# Substitutions in a minibinder against a Pseudomonas DUF1652 protein

The target is a DUF1652 domain-containing protein from an unclassified Pseudomonas.

Target sequence: MLLSHADLRHIMETAFVPSLCKCTITADGLMSLELSHPRTQAEEFSLSGIPVAQLDTGRAIASLVLGIREEVRLRQVARPLRAMHQA

Starting binder sequence: MSILMRVFRLLERIKRLIERAGDKNRPIHEKALELMDRVWETMAESEYDIDVASLEAFEEEAEELEEEFEEEED

Co-folded model of the target and the binder:
């Protein structure tokens, strides 16, 4: 596959809309993702050290994207403890 | 242009539609989110790349949704 780091970064930034995604890729080919809420900018997810060499097919990229979406869902389900009603 | 690059251009079209519709047109916003999910799911299920017929169908769906949004916006 012939994706540049710039192409891959753009893809990641597109993949998680409406969440904001900040994607960086080091010269060594390690990718970091930070997802945040589009209105509040509260952090939703972060992961670093992803070897972009493993993202050499559309299937590999899509599998990563769907896995991250599932992880974000699971974290949101696990977070309701802060919403323990303080009335 | 490669199949993969066509998919990424399609995803960018859908992203822009999601952003434009936002809260202003909830039905279009939801349909665009569903379309994006289906594109990603189809890519994840494809052994190589998404096939061309599937990609063309998604591109048509995106165009139809953009047209619907534009009609409702004016």
């Amino acid at each position: 596959m012939l994706l540049s780091h710039a192409d891959l970064r753009h893809i990641m930034e597109t993949a998680f809309v409406p969440s904001l995604c900040k994607c960086t890729i080091t010269a060594d080919g390690l990718m970091s993702l930070e997802l945040s809420h589009p209105r509040t900018q509260a952090e939703e997810f972060s992961l670093s050290g992803i070897p972009v060499a493993q993202l050499d097919t559309g299937r590999a990229i899509a599998s990563l994207v769907l896995g991250i979406r599932e992880e974000v869902r699971l974290r949101q389900v696990a977070r309701p403890l802060r919403a323990m009603h303080q009335a | 242009m490669s199949i993969l690059m066509r998919v990424f251009r399609l995803l960018e079209r859908i992203k822009r539609l999601i952003e434009r519709a936002g809260d202003k047109n909830r039905p279009i916003h939801e349909k665009a989110l569903e379309l994006m999910d289906r594109v990603w799911e189809t890519m994840a299920e494809s052994e190589y790349d998404i096939d061309v017929a599937s990609l063309e169908a998604f591109e048509e769906e995106a165009e139809e949704l953009e047209e619907e949004f534009e009609e409702e916006e004016d």

All structures and outcomes here are computed predictions rather than measurements, and real binding may differ.

## 1. L4Y/K15P

The sequence containing L4Y/K15P is predicted to bind far more loosely than its parent, the starting design. In the parent's first helix, L4 rests against target L3, and K15 lies along target T14 and V17. The variant cannot be placed reliably on the target. Proline tends to break helices and tyrosine needs more room than leucine, so either substitution could be responsible. Neither is kept.

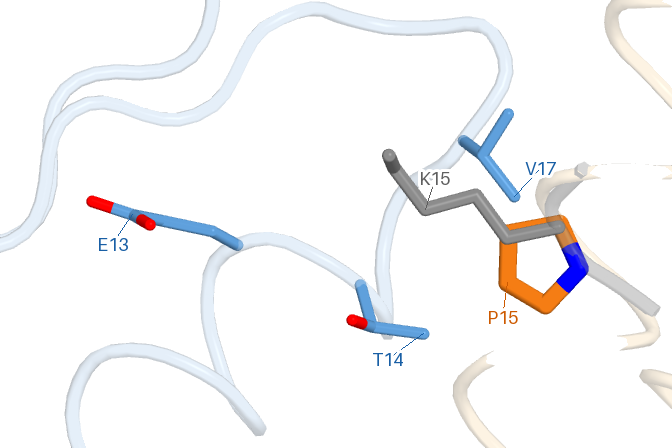
K15P laid onto the parent's pose, with the old side chain in gray, the new one in orange, and target E13, T14 and V17 in blue. Here and below, any dashes link polar atoms that lie close in one sampled model; the discussion ignores those that don't recur across predictions.

## 2. F8I/L11G

Introducing F8I/L11G into helix 1 lowers the binder's predicted affinity. Isoleucine at position 8 keeps the phenylalanine's contact with target I11 and also reaches target D7, while position 11 only grazes target T14 as either leucine or glycine. The contacts alone do not explain the decline. Glycine may weaken the helix, or isoleucine may cover the surface less fully than an aromatic ring. The parent stays.

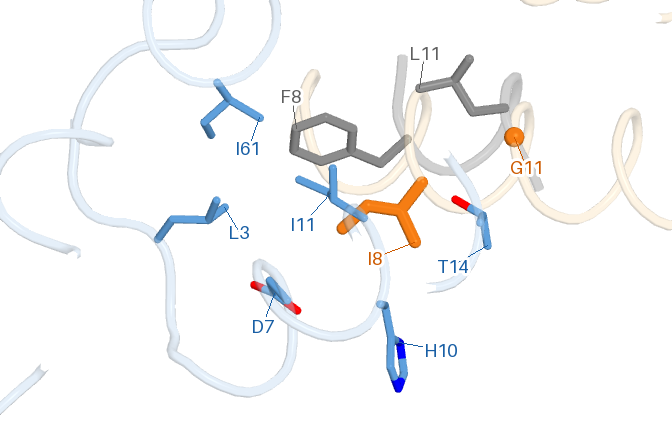
F8I/L11G with target L3, D7, H10, I11, T14 and I61.

## 3. L4I/E41D/M43Y

With L4I/E41D/M43Y included, the binder is expected to underperform the parent by a wide margin. Beforehand, L4 meets target L3, while E41 and M43 in helix 2 sit against target L66 and G58, respectively. Afterward, no dependable binding arrangement emerges. Isoleucine and aspartate favor helices less than the residues they replace, and tyrosine is more rigid than methionine, but these effects cannot be separated. All three are dropped.

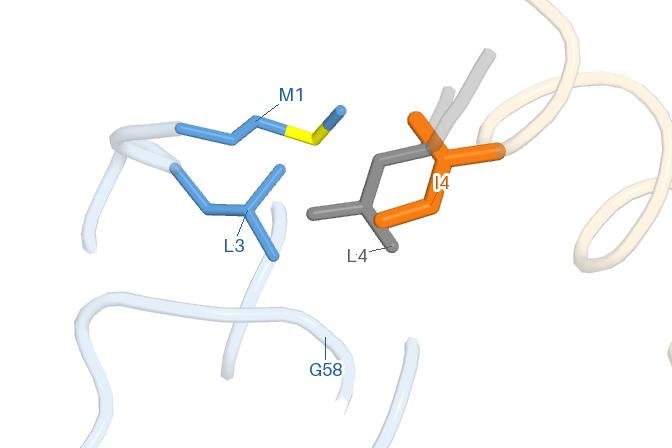
L4I with target M1, L3 and G58.

## 4. M36E/W40F/M43V

For the M36E/W40F/M43V variant, we'd expect binding to be much weaker than the parent's. All three positions lie in helix 2. The parent's W40 spreads across a hydrophobic patch of target I11, A15, I61, A62, V65 and L66, flanked by M36 on target V17 and M43 on target G58. The variant's placement is uncertain. Shrinking two side chains and charging a third plausibly leaves this patch poorly covered, though no single substitution can be blamed. The parent is retained.

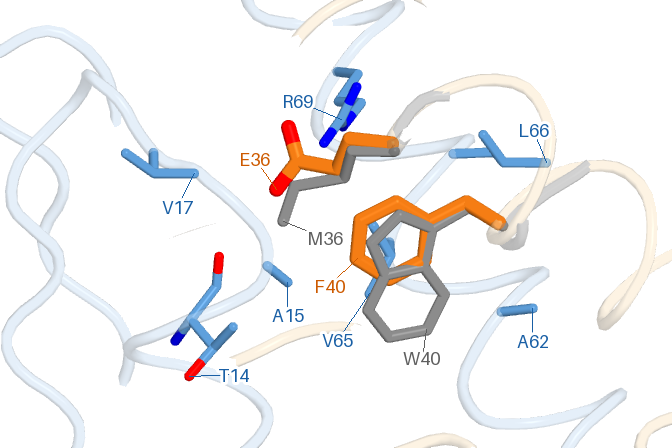
W40F and M36E laid onto the parent's pose, with target T14, A15, V17, A62, V65, L66 and R69.

## 5. S46A

With S46A, predicted binding is essentially unchanged relative to the parent. This loop position only brushes target R59, with or without the serine hydroxyl. Elsewhere, the salt bridge between binder D23 and target R39 disappears at no evident cost, suggesting that it contributes little. S46A is not carried forward.

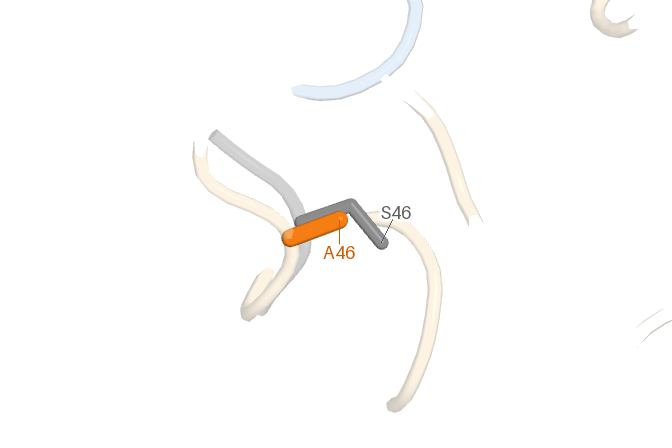
S46A, with no target residue near enough to draw.

## 6. L11F/M43G/S46I

The sequence containing L11F/M43G/S46I is modelled as binding far more loosely. In the parent, L11 and S46 are marginal to the interface, near target T14 and R59, whereas M43 lies against target G58. The variant has no trustworthy bound structure. Because target G58 has no side chain, the binder probably has to supply the bulk there, which another glycine cannot do. The two larger replacements may also interfere, and the set is discarded.

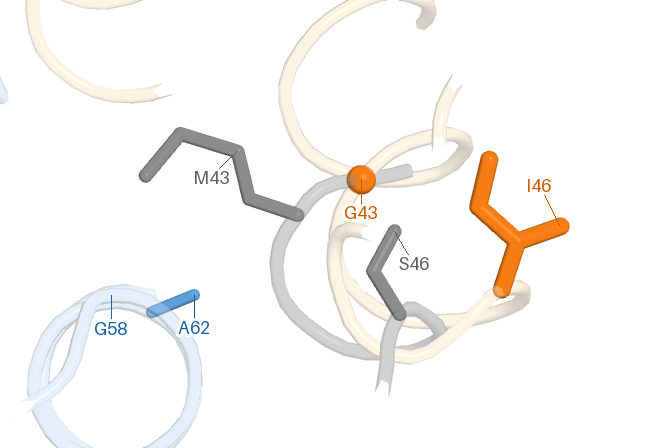
M43G and S46I with target G58 and A62.

## 7. K15E

Introducing K15E sharply lowers predicted affinity. The parent's lysine runs alongside target T14 and V17, and this substitution alone is enough to leave the binder without a reliable docking position. Target E13 is nearby, so repulsion between like charges is one possible cause. Another is the cost of holding a carboxylate against the nonpolar target V17. The parent stands.

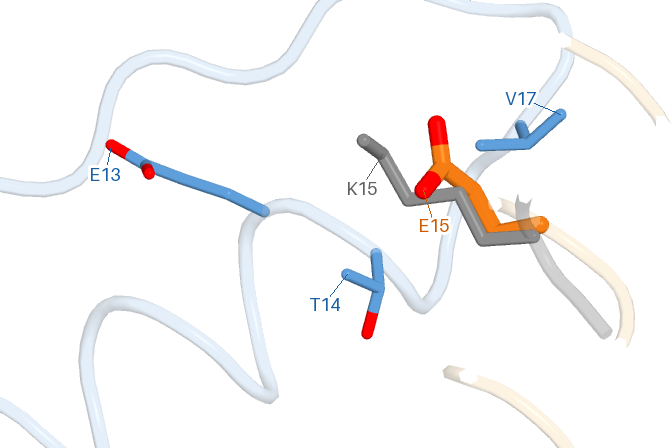
K15E with target E13, T14 and V17.

## 8. L4A/D37R

As long as L4A/D37R is included, the binder is predicted to fall far short of the parent. The parent's L4 touches target L3, and its D37 in helix 2 forms a salt bridge with target R69. The new complex is too uncertain for contacts to be read. Arginine would bring a positive charge toward target R69, and alanine would offer target L3 less surface. Either could hurt, and neither is adopted.

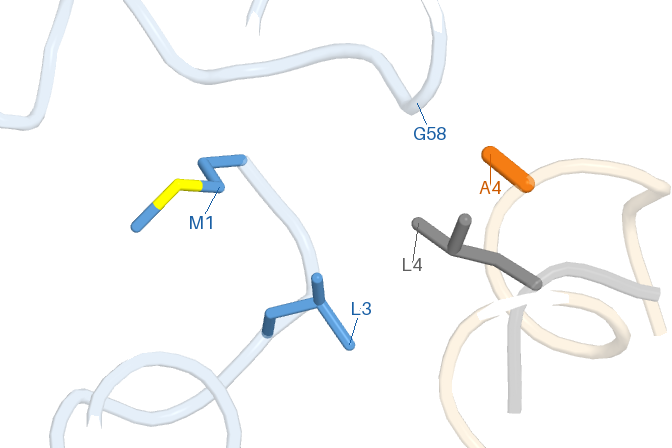
L4A with target M1, L3 and G58.

## 9. E12S/M36Q/D37Q

For the E12S/M36Q/D37Q variant, we'd expect stronger binding than the parent's. In helix 1, S12 preserves the glutamate's hydrogen bond to target H10, although it no longer lies against that residue. In helix 2, Q36 exchanges the methionine's contact with target V17 for a hydrogen bond to target R69. Q37 hydrogen-bonds to the same arginine in place of the aspartate's salt bridge.

Neutral amides therefore appear to be suitable partners for target R69, and removing two negative charges may also matter. The gain belongs to the three substitutions as a group, and this design becomes the parent.

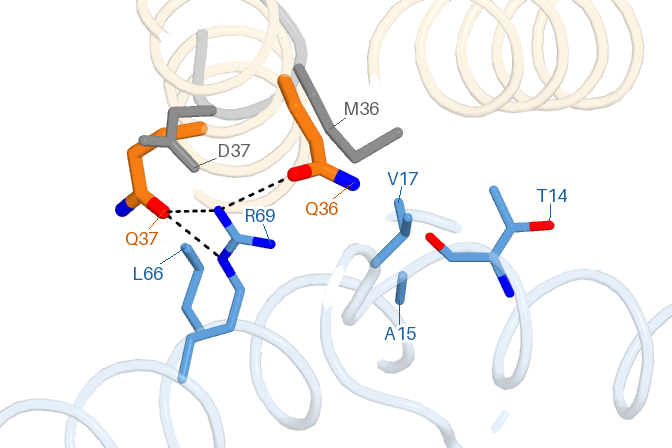
M36Q and D37Q with target T14, A15, V17, L66 and R69.

## 10. E67R

With E67R, computed binding stays about level with the new parent's. Position 67 is in helix 3, and neither glutamate nor arginine makes lasting contact with the target, which probably explains why the charge reversal is tolerated. A contact that this parent makes between binder F8 and target L3 is lost without apparent penalty. E67R is not kept.

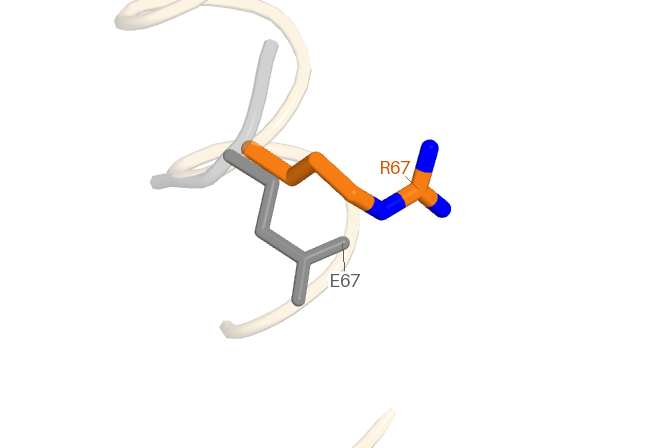
E67R, with no target residue close enough to show.

## 11. E41I/M43L

The sequence containing E41I/M43L is predicted to bind more loosely. I41 leans on target L66 as the glutamate does, L43 keeps target G58 and adds target A62, and binder L4 now reaches target G58 too. These added contacts do not account for the outcome. Branched side chains may fit less comfortably than the flexible originals, or isoleucine may suit the helix less well. The parent is unchanged.

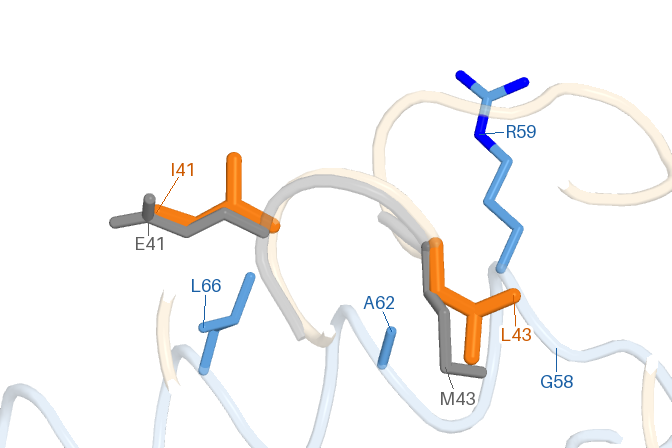
M43L and E41I with target G58, R59, A62 and L66.

## 12. F8V/I18L

Introducing F8V/I18L into helix 1 greatly lowers modelled affinity. The parent's F8 spans target L3 and I11, whereas valine reaches only I11. L18 stays on target V17 as isoleucine does, but neighboring binder E19 loses touch with that valine, and binder W40 picks up target I11.

Losing target L3 is unlikely to be the whole explanation, since design 10 tolerates it. Together with design 2, this result hints that position 8 prefers a large aromatic side chain, although both designs carry a second substitution. The pair is dropped.

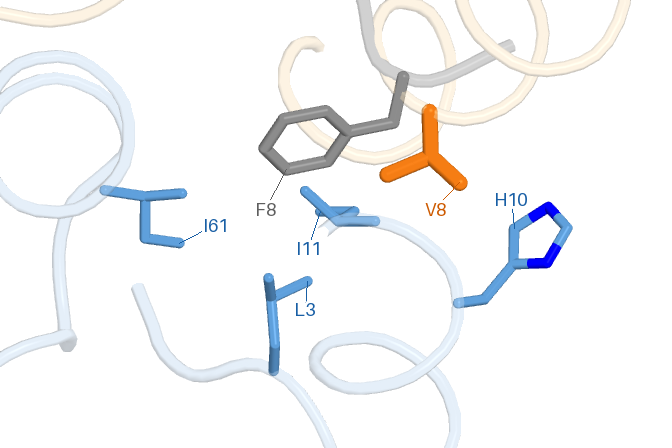
F8V with target L3, H10, I11 and I61.

## 13. Q36Y/W40L

With Q36Y/W40L in place, the binder is expected to trail far behind the parent. Y36 settles against target A15 and gives up the glutamine's hydrogen bond to target R69. L40 still meets target A62, V65 and L66, but lacks the tryptophan's reach to target A15 and I61. Both the lost polar interaction and the thinner hydrophobic coverage may contribute. The parent keeps Q36 and W40.

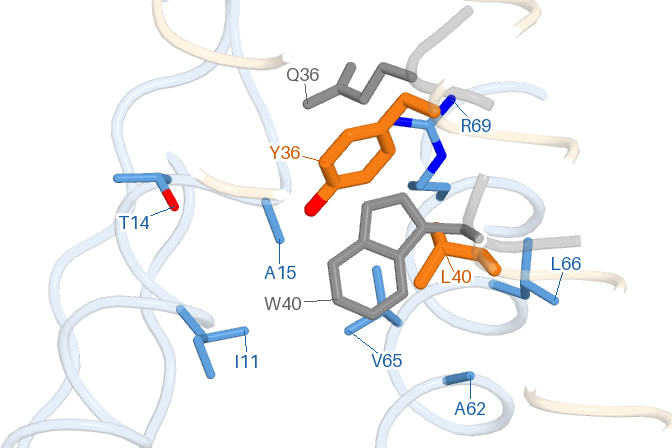
W40L and Q36Y with target I11, T14, A15, A62, V65, L66 and R69.

## 14. K15I/I18W

For the K15I/I18W variant, we'd expect far weaker binding than the parent's. I15 retains the lysine's contact with target V17 but not T14, while W18 extends beyond target V17 to P18. The whole binder shifts: its L4 and F8 gain target G58, and its L33 gains target P18. Meanwhile, binder F8, E19 and W40 part from target L3, V17 and I61, respectively. Extra bulk beside the target's V17 loop may be pushing the binder into a poorer fit. Neither substitution is retained.

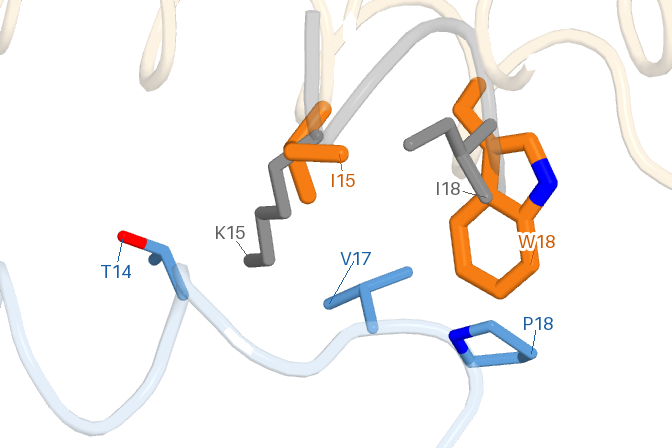
K15I/I18W with target T14, V17 and P18.

## 15. I18V/M43W/E47A

With I18V/M43W/E47A, predicted binding deteriorates severely relative to the parent. V18 and W43 keep their predecessors' partners, target V17 and G58, while loop residue 47 loses its faint contact with target R59. Elsewhere, binder F8 gains target D7, the backbone of binder A44 hydrogen-bonds to target R59, and binder W40 trades target I61 for I11. A bulky W43 might disturb the seating of W40, but the contacts give no clear cause. The set is not carried forward.

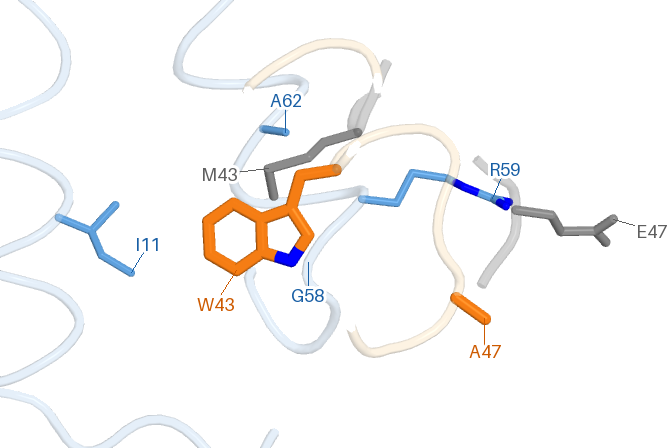
M43W and E47A with target I11, G58, R59 and A62.

## 16. K15A

The sequence containing K15A is predicted to bind more tightly. Alanine keeps the contact with target V17 and gives up the one with target T14, so the lysine's length and charge appear unnecessary. A small, neutral residue that favors helices may let helix 1 sit more comfortably against the target loop. That reading also fits the earlier designs with helix-breaking proline, acidic glutamate and branched isoleucine here, though only glutamate is tested alone. K15A joins the parent.

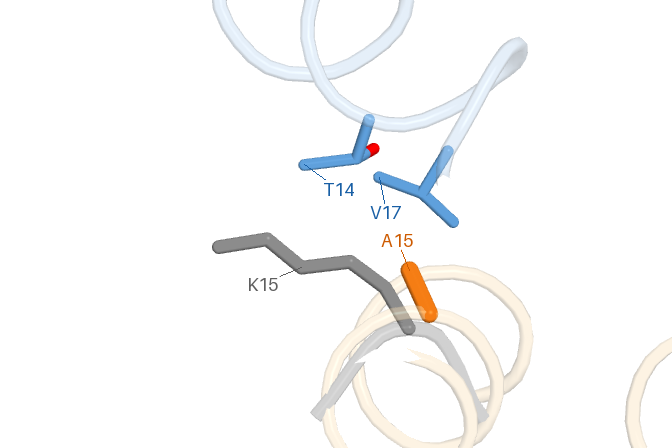
K15A with target T14 and V17.

## 17. H29Y/E72A

Introducing H29Y/E72A raises predicted affinity. In helix 2, H29 has no persistent target contact, and tyrosine just skims target P18. Position 72 in helix 3 stays out of the interface in both forms. Elsewhere, binder I18 gains target P18, binder Q36 adds a hydrogen bond to the backbone of target V17, and binder F8 leaves target L3. Tyrosine may help the binder settle around the target loop, while alanine may stabilize helix 3. Their contributions are not separated, and both are kept.

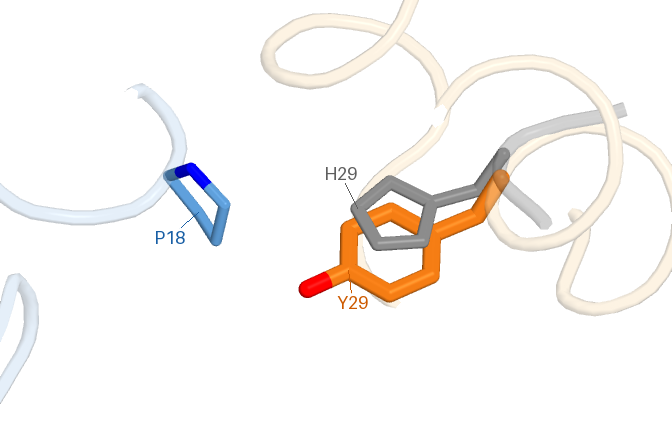
H29Y with target P18.

## The final design and what the target wants

Design 17 is the best overall, carrying E12S/K15A/H29Y/M36Q/D37Q/E72A. It is predicted to bind far better than the starting design, and its interface is modelled with confidence.

Final binder sequence: MSILMRVFRLLSRIARLIERAGDKNRPIYEKALELQQRVWETMAESEYDIDVASLEAFEEEAEELEEEFEEAED

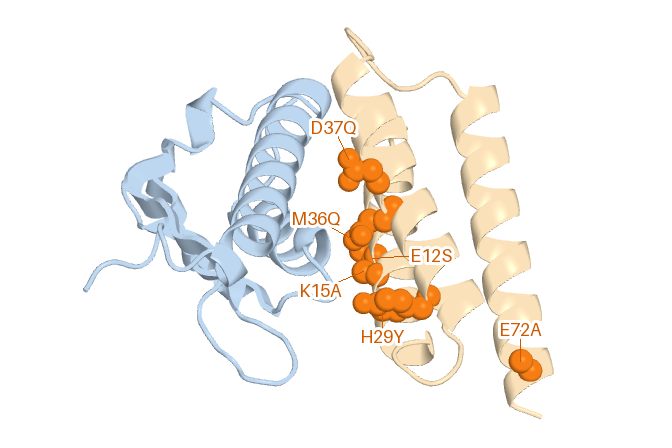
The whole final complex, with the target in pale blue, the binder in pale orange, and side chains that differ from the start as orange spheres.

The predictions favor a hydrophobic center built around binder W40, which covers target A15, I61, A62, V65 and L66, and binder F8, which meets target I11 and I61. Every design that shrinks either aromatic residue fares worse, though always alongside other substitutions. Around them, the favored binder places a flexible M43 on target G58, a small A44 on target A62, and E41 along target L66.

At the target's V17 and P18 loop, the predictions favor modest side chains: alanine at binder position 15, the only gain traced to a single substitution, and isoleucine at 18, with E19 alongside. They also favor neutral hydrogen-bonding residues as a set, with binder S12 facing target H10 and binder Q36 and Q37 sharing target R69.

The clearest thing to avoid, by these predictions, is glutamate at binder position 15. Combined substitutions also argue, less directly, against proline or glycine in the contacting helices, a positive charge facing target R69, and large rings at binder positions 18, 36 or 43. Adding hydrophobic contacts does not in itself improve predicted binding.